Client: What sort of surface does this nanobody cover on its target, a bacterial DUF2442 domain-containing protein?
Target: MKIIEKYQEEIQDLAIKSAHYIGDFAIRISFSDGAEKLVDFKPFLNANNHPEIKKYEKEENFKQFKIMNGNLDWNDFELCFPFEDLYHNTILHEESSAIS
Starting nanobody: QVQLQESGGGLVQPGGSLRLSCAASGRIYSSDLMSWFRQAPGKEREFVATAAWSGGRTFYADSVQGRFTVSRDNAKNTVYLQMNSLKPEDTAVYYCAINRYGRFSGFVAYWGQGTQVTVSS

Modelled complex:
């Protein structure tokens, strides 16, 4: 059995260089290749009822993200997002519950 | 689709060691979290450890910190859980998992089938 690593290598050299909270659960993210994305996290937070992340529905808590190893992180992986979704600005508001 | 297959479980004495393996197949992204969970009889499945697929970041539950180590063999696409100084309370079915939004069980995208670890004198 074989892992397809081609996609991993394509993104592996990219990293988040800076991220600024601009309000209303949106973050402006600057990537190492010069790209900038305005990412809206509100749809994800509204669609997910997981008790352990409900605290991030409070702006005060959501703002406390950090850049760790080139990606966003809230409290030691409590909440994080696939880098590919941040870079492509495709963090889904579609429910992930279809994944068994 | 991703498939995960655990191996390496078994019966071991208190104070002993085991190494669990999790072989992954299918598409895995560099930002995926490779996690271990466990479930003891009559208890909820609980987080044990996680490692980012890419990079060196790890995180461990307090109950296993300092005794368990997650590692990865890139050539085999395999994640390991080295369990040292095992205690009877470590007895559980251990599950490999891929997480995609955080380390909690609600964020698991794919589960393995589980491997039994029994720590008994």
């Amino acid at each position: 059995m074989k892992i397809i690593e081609k996609y991993q290598e394509e993104i592996q050299d990219l990293a988040i260089k800076s991220a600024h909270y601009i309000g209303d659960f949106a973050i402006r993210i600057s990537f190492s290749d010069g790209a900038e994305k305005l990412v809206d996290f509100k749809p994800f937070l509204n669609a997910n009822n997981h008790p352990e992340i409900k605290k991030y529905e409070k702006e005060e808590n959501f703002k406390q993200f950090k850049i760790m190893n080139g990606n966003l992180d809230w409290n030691d992986f409590e909440l994080c997002f696939p880098f590919e979704d941040l870079y492509h600005n495709t963090i889904l508001h579609e429910e992930s519950s279809a994944i068994s | 689709q991703v498939q995960l297959q655990e191996s390496g479980g078994g019966l071991v004495q208190p104070g002993g060691s085991l190494r669990l393996s999790c072989a992954a197949s299918g598409r895995i992204y560099s930002s995926d979290l490779m996690s271990w969970f466990r479930q003891a009889p009559g208890k909820e499945r609980e987080f044990v450890a996680t490692a980012a697929w890419s990079g060196g970041r790890t995180f461990y539950a307090d109950s296993v910190q300092g005794r368990f180590t997650v590692s990865r063999d890139n050539a085999k696409n395999t994640v390991y859980l080295q369990m040292n100084s095992l205690k009877p309370e470590d007895t559980a079915v251990y599950y490999c998992a891929i997480n995609r939004y955080g380390r909690f069980s609600g964020f698991v995208a794919y589960w393995g089938q589980g491997t039994q670890v029994t720590v008994s004198s």

Consultant: A patch of aromatic and acidic side chains, centered on the target's D76 to P82 loop and flanked by helices. All structures and binding effects here are computer predictions, not laboratory measurements. Numbering is sequential along each chain, without antibody conventions, and each variant is compared with the parent sequence, the best design so far.

Client: Take I28M with Y101P. Binder I28 has no steady contact, while Y101 in CDR3 rests against target F44, F81 and P82 and hydrogen-bonds to C80, backbone to backbone. Verdict?

Consultant: Strongly detrimental in the prediction, with no reliable pose. Proline lacks both the aromatic ring and the backbone NH, a plausible cause, though it isn't tested alone.

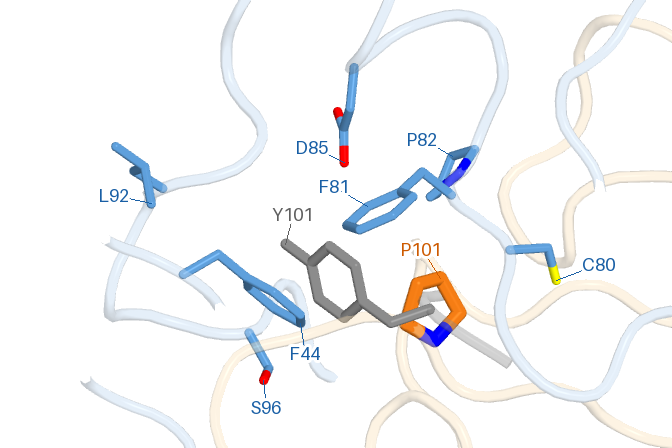
Y101P near target F44, C80 and F81, with the old side chain gray, the new one orange and the target blue. Each close-up shows one of several predicted models, with close polar atoms joined by dashes; the text counts only contacts that most of the models share.

Client: And Y101P with G26A, where the CDR1 glycine grazes target K2? What is the expected affinity change?

Consultant: A large decrease, again without a credible pose. The shared proline is the natural suspect.

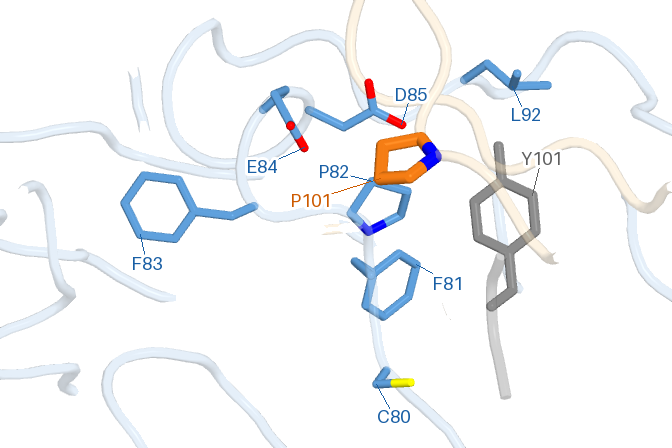
Y101P overlaid on the parent pose, near target C80, F81 and P82.

Client: Binder S31 touches target P82 and hydrogen-bonds to F83's backbone and E84; R100 skims C80 to P82. Would S31T with R100E be a step backward?

Consultant: Yes, predicted binding worsens sharply, and no dependable complex emerges. Glutamate may be repelled by this acidic surface, but threonine could contribute too.

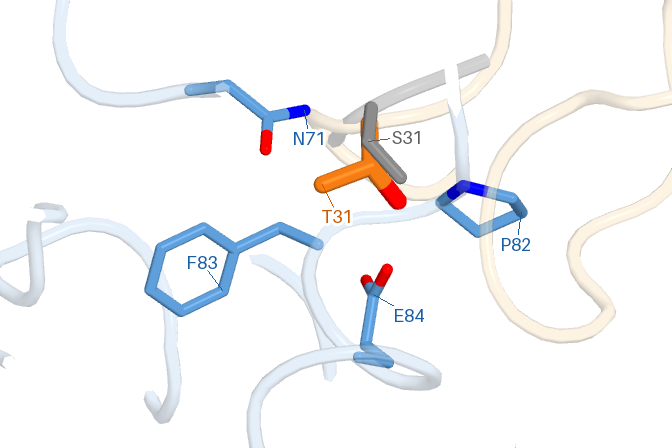
S31T overlaid on the parent pose, near target P82, F83 and E84.

Client: Binder R103 hydrogen-bonds to the backbone of target D76 and F77, lies against F77 and E78, and salt-bridges to E78. Give me a call on R103G: keep, cut, or indifferent?

Consultant: Cut; modelled binding collapses and the pose is uncertain. Glycine probably both removes the side chain's grip and loosens CDR3.

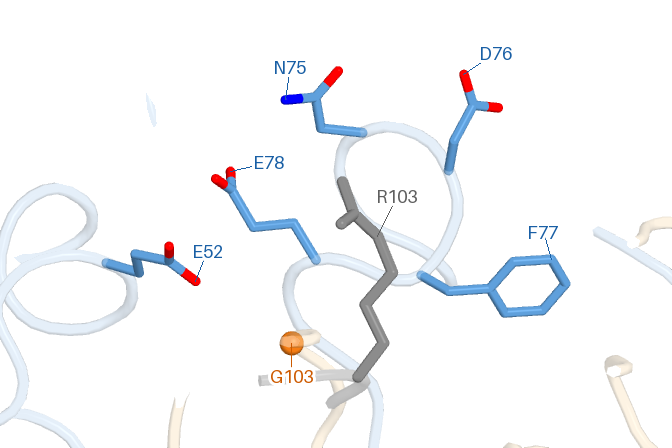
R103G near target D76, F77 and E78.

Client: Binder D32 has no regular partner, and F104 sits against target E52 and E78. Verdict on D32N with F104Y?

Consultant: Beneficial, by prediction, so both join the parent sequence. Y104 adds contact with target H50 and a hydrogen bond to E78, while binder R103 loses its hold on E78. N32 still has no partner. The new hydroxyl could help, as could shedding a negative charge.

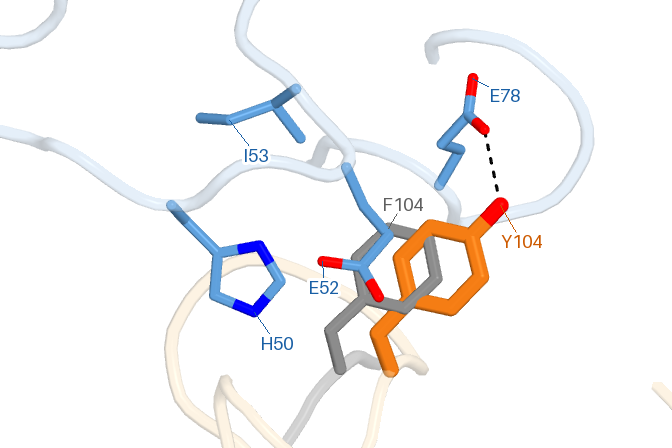
F104Y near target H50, E52 and E78.

Client: Binder G26 now has no lasting contact. What is the expected affinity change for G26V?

Consultant: A decrease. Valine finds no partner either, although binder Y29 gains target Q8. The contacts don't explain this loss.

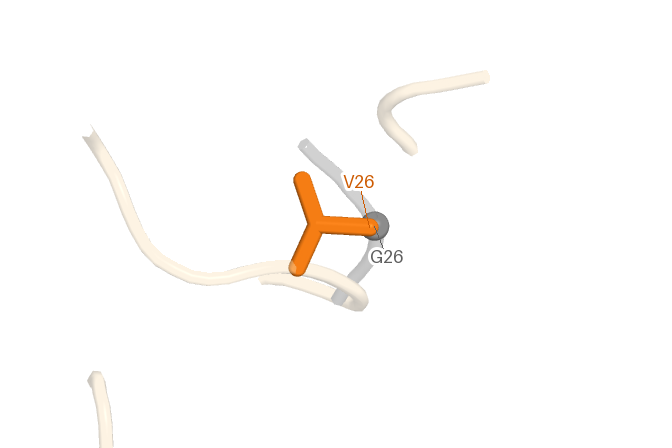
G26V with the parent overlaid on the new pose, and no target residue close enough to draw.

Client: In CDR2, A52 touches target F77, and R57 touches M68, N69 and F77 and salt-bridges to D73. Would A52F with R57T be a step backward?

Consultant: Yes, computed binding worsens. The pose moves, F52 meets N69, N71 and F77, and T57 retains only M68. The added bulk may displace the loop, but the two effects aren't separable.

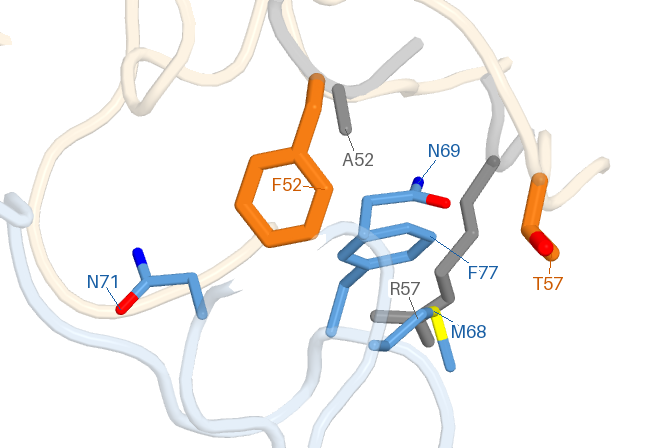
A52F and R57T near target M68, N69, N71 and F77, with the parent overlaid.

Client: Binder Y29 now lies against target E95 and S96, and Y101 holds its original contacts. Your call on Y29F with Y101S?

Consultant: Cut; predicted binding weakens. F29 touches E84 and E95, while S101 keeps F44 but loses F81, P82 and the C80 bond. Serine is probably too small for that site.

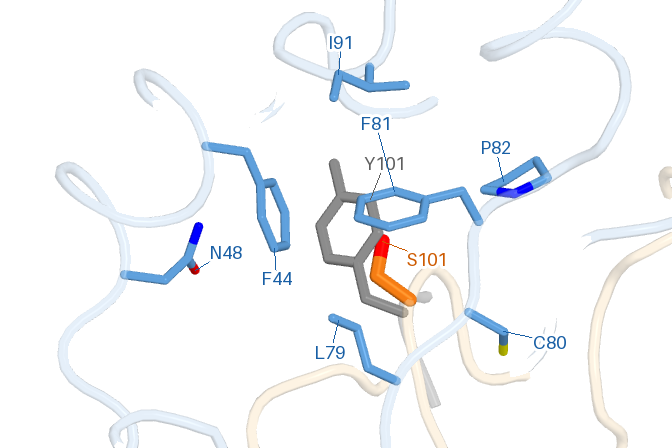
Y101S near target F44, C80, F81 and P82.

Client: Binder F59 covers target D76 and F77, the same residues whose backbone R103 binds. Verdict on F59L with R103Q?

Consultant: Severely detrimental in the model, which cannot place the binder with confidence. Both substitutions alter the grip on the same loop, so either could be responsible.

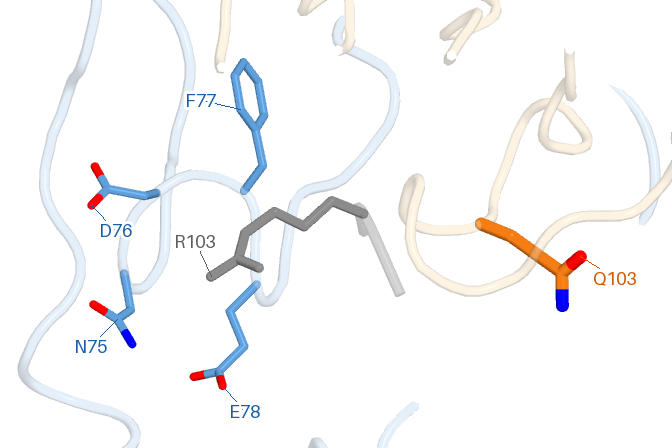
R103Q overlaid on the parent pose, near target D76, F77 and E78.

Client: What is the expected affinity change for Y101L alone, replacing the tyrosine against target F44, C80, F81 and P82?

Consultant: A large decrease. The binder shifts, and leucine keeps F44 and F81 but loses P82 and the C80 bond. Hydrophobicity seems insufficient; tyrosine's flat ring may position the backbone for that bond.

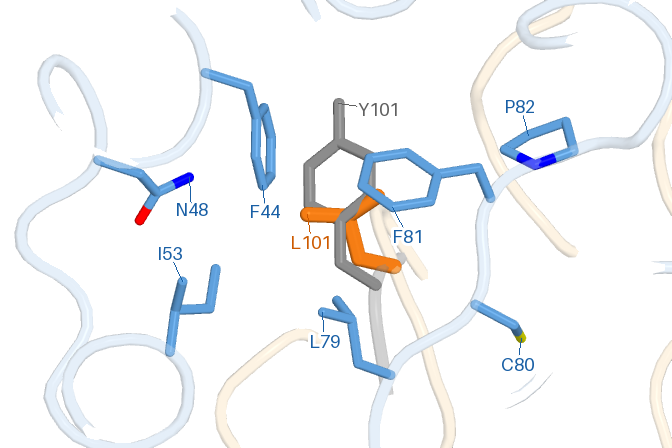
Y101L near target F44, C80, F81 and P82.

Client: Binder S31 touches target P82 and bonds to E84, and G102 brushes F77, E78 and C80. Would S31M with G102W be a step backward?

Consultant: Yes, a big one in the prediction, leaving no trustworthy pose. Tryptophan may not fit so near the target loop, though methionine's share is unknown.

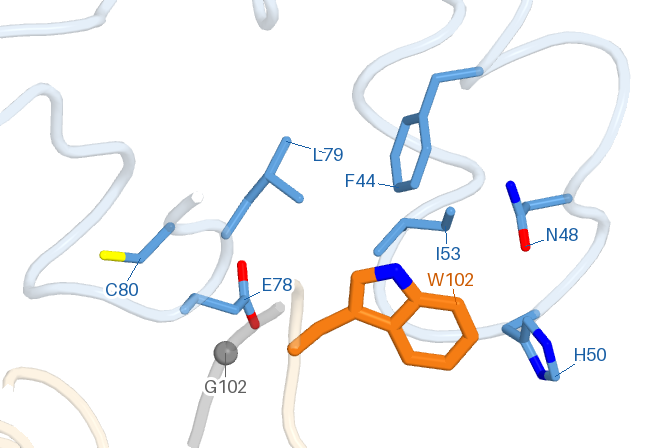
G102W near target E78, L79 and C80.

Client: Next is G26V with R57Y, changing the contact-free glycine and the arginine at target M68, N69, D73 and F77. Keep, cut, or indifferent?

Consultant: Cut; modelled binding falls steeply. The pose changes, Y57 lies on D76 and F77, and binder T50 loses F77. G26V alone costs less, suggesting that tyrosine adds to the damage.

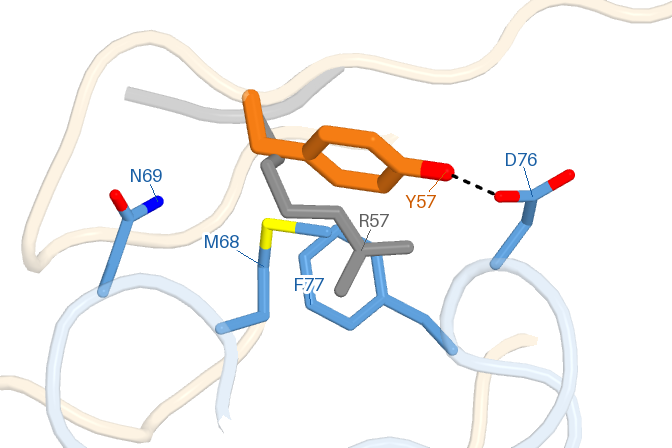
R57Y near target D76 and F77, with the parent overlaid.

Client: Verdict on S31R alone, replacing the serine beside target P82 and E84?

Consultant: Beneficial in the prediction, and carried forward. In a shifted pose, R31 salt-bridges to target D13, hydrogen-bonds with L14, N69 and N71, and touches F83. Binder N32 now bonds to F83 and E84, though CDR2 loses some contacts. Arginine's length and charge apparently reach polar partners that serine cannot.

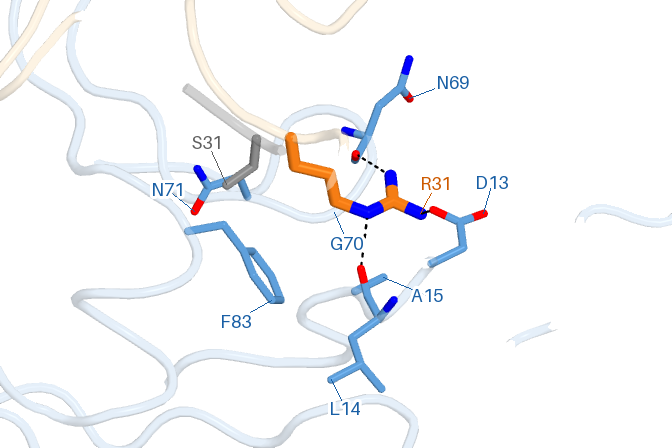
S31R near target D13, L14, N69 and F83, with the parent overlaid.

Client: R31 holds that network, and binder F107 touches target H50, S96 and A98. What is the expected affinity change for R31L with F107W?

Consultant: A large decrease. The binder repositions, L31 keeps only F83, and N32's hydrogen bonds vanish. W107 meets F44, H50, I53 and L79, but that apparently cannot offset the lost polar network.

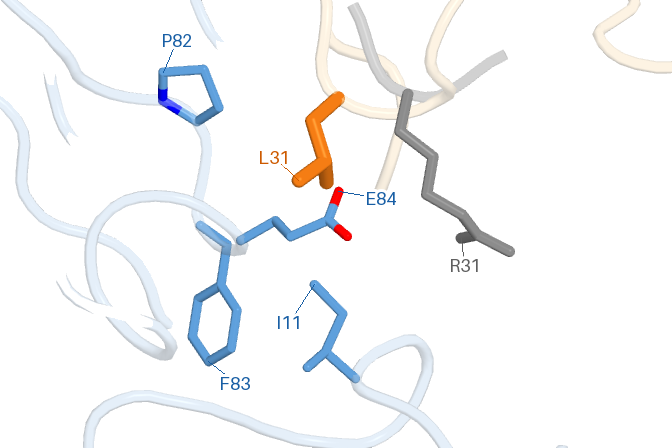
R31L near target P82, F83 and E84, with the parent overlaid.

Client: Binder R57 now salt-bridges to target D76 and touches F77, while G106 has no steady contact. Would R57G with G106F be a step backward?

Consultant: No, a predicted step forward, and both stay. F106 settles against target H50, E52 and I53, while G57 scarcely reaches F77. As the pose adjusts, binder W53 gains M68 and S54 bonds to N69. The ring may cover unused surface and glycine may free CDR2, but neither is isolated.

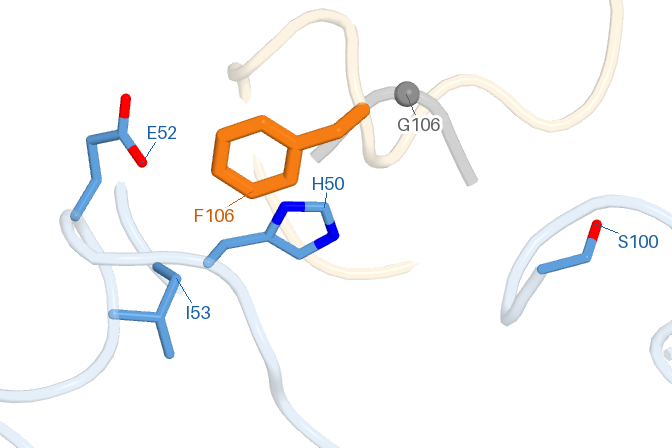
G106F near target H50, E52 and I53.

Client: Binder Y104 rests on target E52, I53 and E78 and hydrogen-bonds to E78. Your call on Y104N?

Consultant: Cut; computed binding declines. N104 only bonds to E52, the pose moves, and binder F106 loses E52 and I53. The ring at 104 probably supports its neighbor as well.

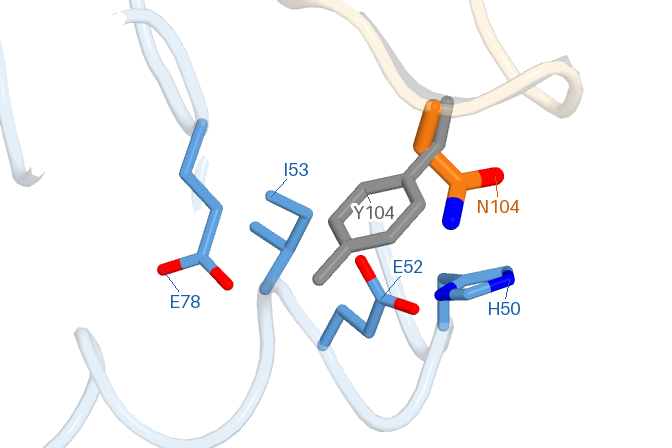
Y104N near target E52, I53 and E78.

Client: Binder G57 grazes target F77, and G102 skims F77 through C80. Verdict on G57Y with G102A?

Consultant: Strongly detrimental by prediction, with no convincing pose. Even a methyl group may crowd position 102, but tyrosine at 57 is already suspect.

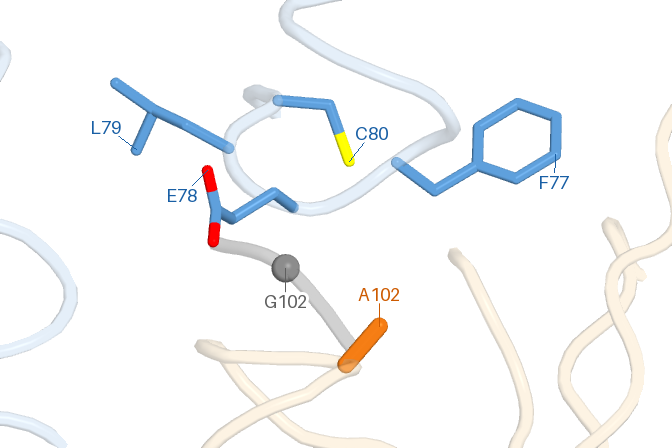
G102A overlaid on the parent pose, near target F77 through C80.

Client: Binder G55 lightly touches target N69, and A109 does the same at S97. What is the expected affinity change for G55L with A109R?

Consultant: A large decrease. L55 meets N71 and F83, and R109 salt-bridges to E94. In the altered pose, R31 trades Q12, L14 and F83 for D85 and T90. Leucine may be pushing it from its site.

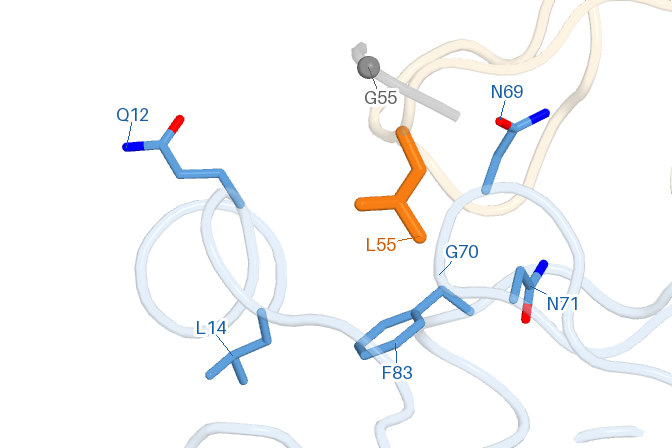
G55L near target N69, N71 and F83, with the parent overlaid.

Client: Which design comes out best?

Consultant: The one carrying S31R, D32N, R57G, F104Y and G106F. It is predicted to bind far better than the start, with a confidently modelled interface.
Final sequence: QVQLQESGGGLVQPGGSLRLSCAASGRIYSRNLMSWFRQAPGKEREFVATAAWSGGGTFYADSVQGRFTVSRDNAKNTVYLQMNSLKPEDTAVYYCAINRYGRYSFFVAYWGQGTQVTVSS

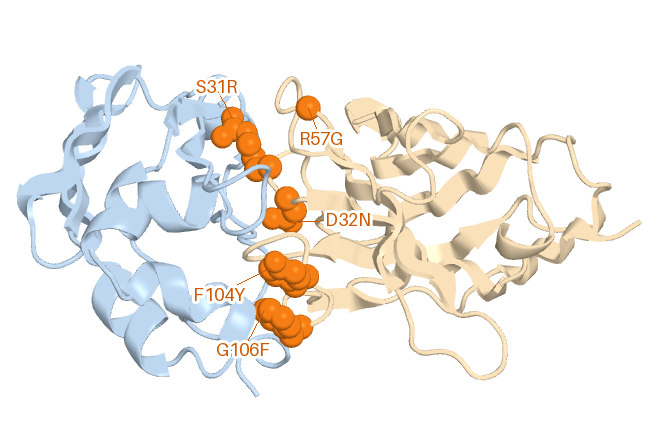
The final complex, with the target pale blue, the binder pale orange and the changed side chains as orange spheres.

Client: So what does this target want from a binder?

Consultant: The predictions favor a close fit to its D76 to P82 loop. Binder Y101 supplies a ring against F44, F81 and P82, and both it and R103 bond to the loop's backbone. Binder L33, A52, W53 and F59 surround target F77. Aromatics at binder 104, 106 and 107 cover the target's E52 and I53 region. Arginine suits 31, where it finally bonds to the backbone of target Q12 and L14, and 100, where it pairs with D85.

The predictions disfavor replacing Y101 or R103, asparagine at 104 and valine at 26. On evidence from paired substitutions only, they also warn against negative charge at 100 and added bulk at 52, 55, 57 or 102. New contacts count for little when they displace established ones.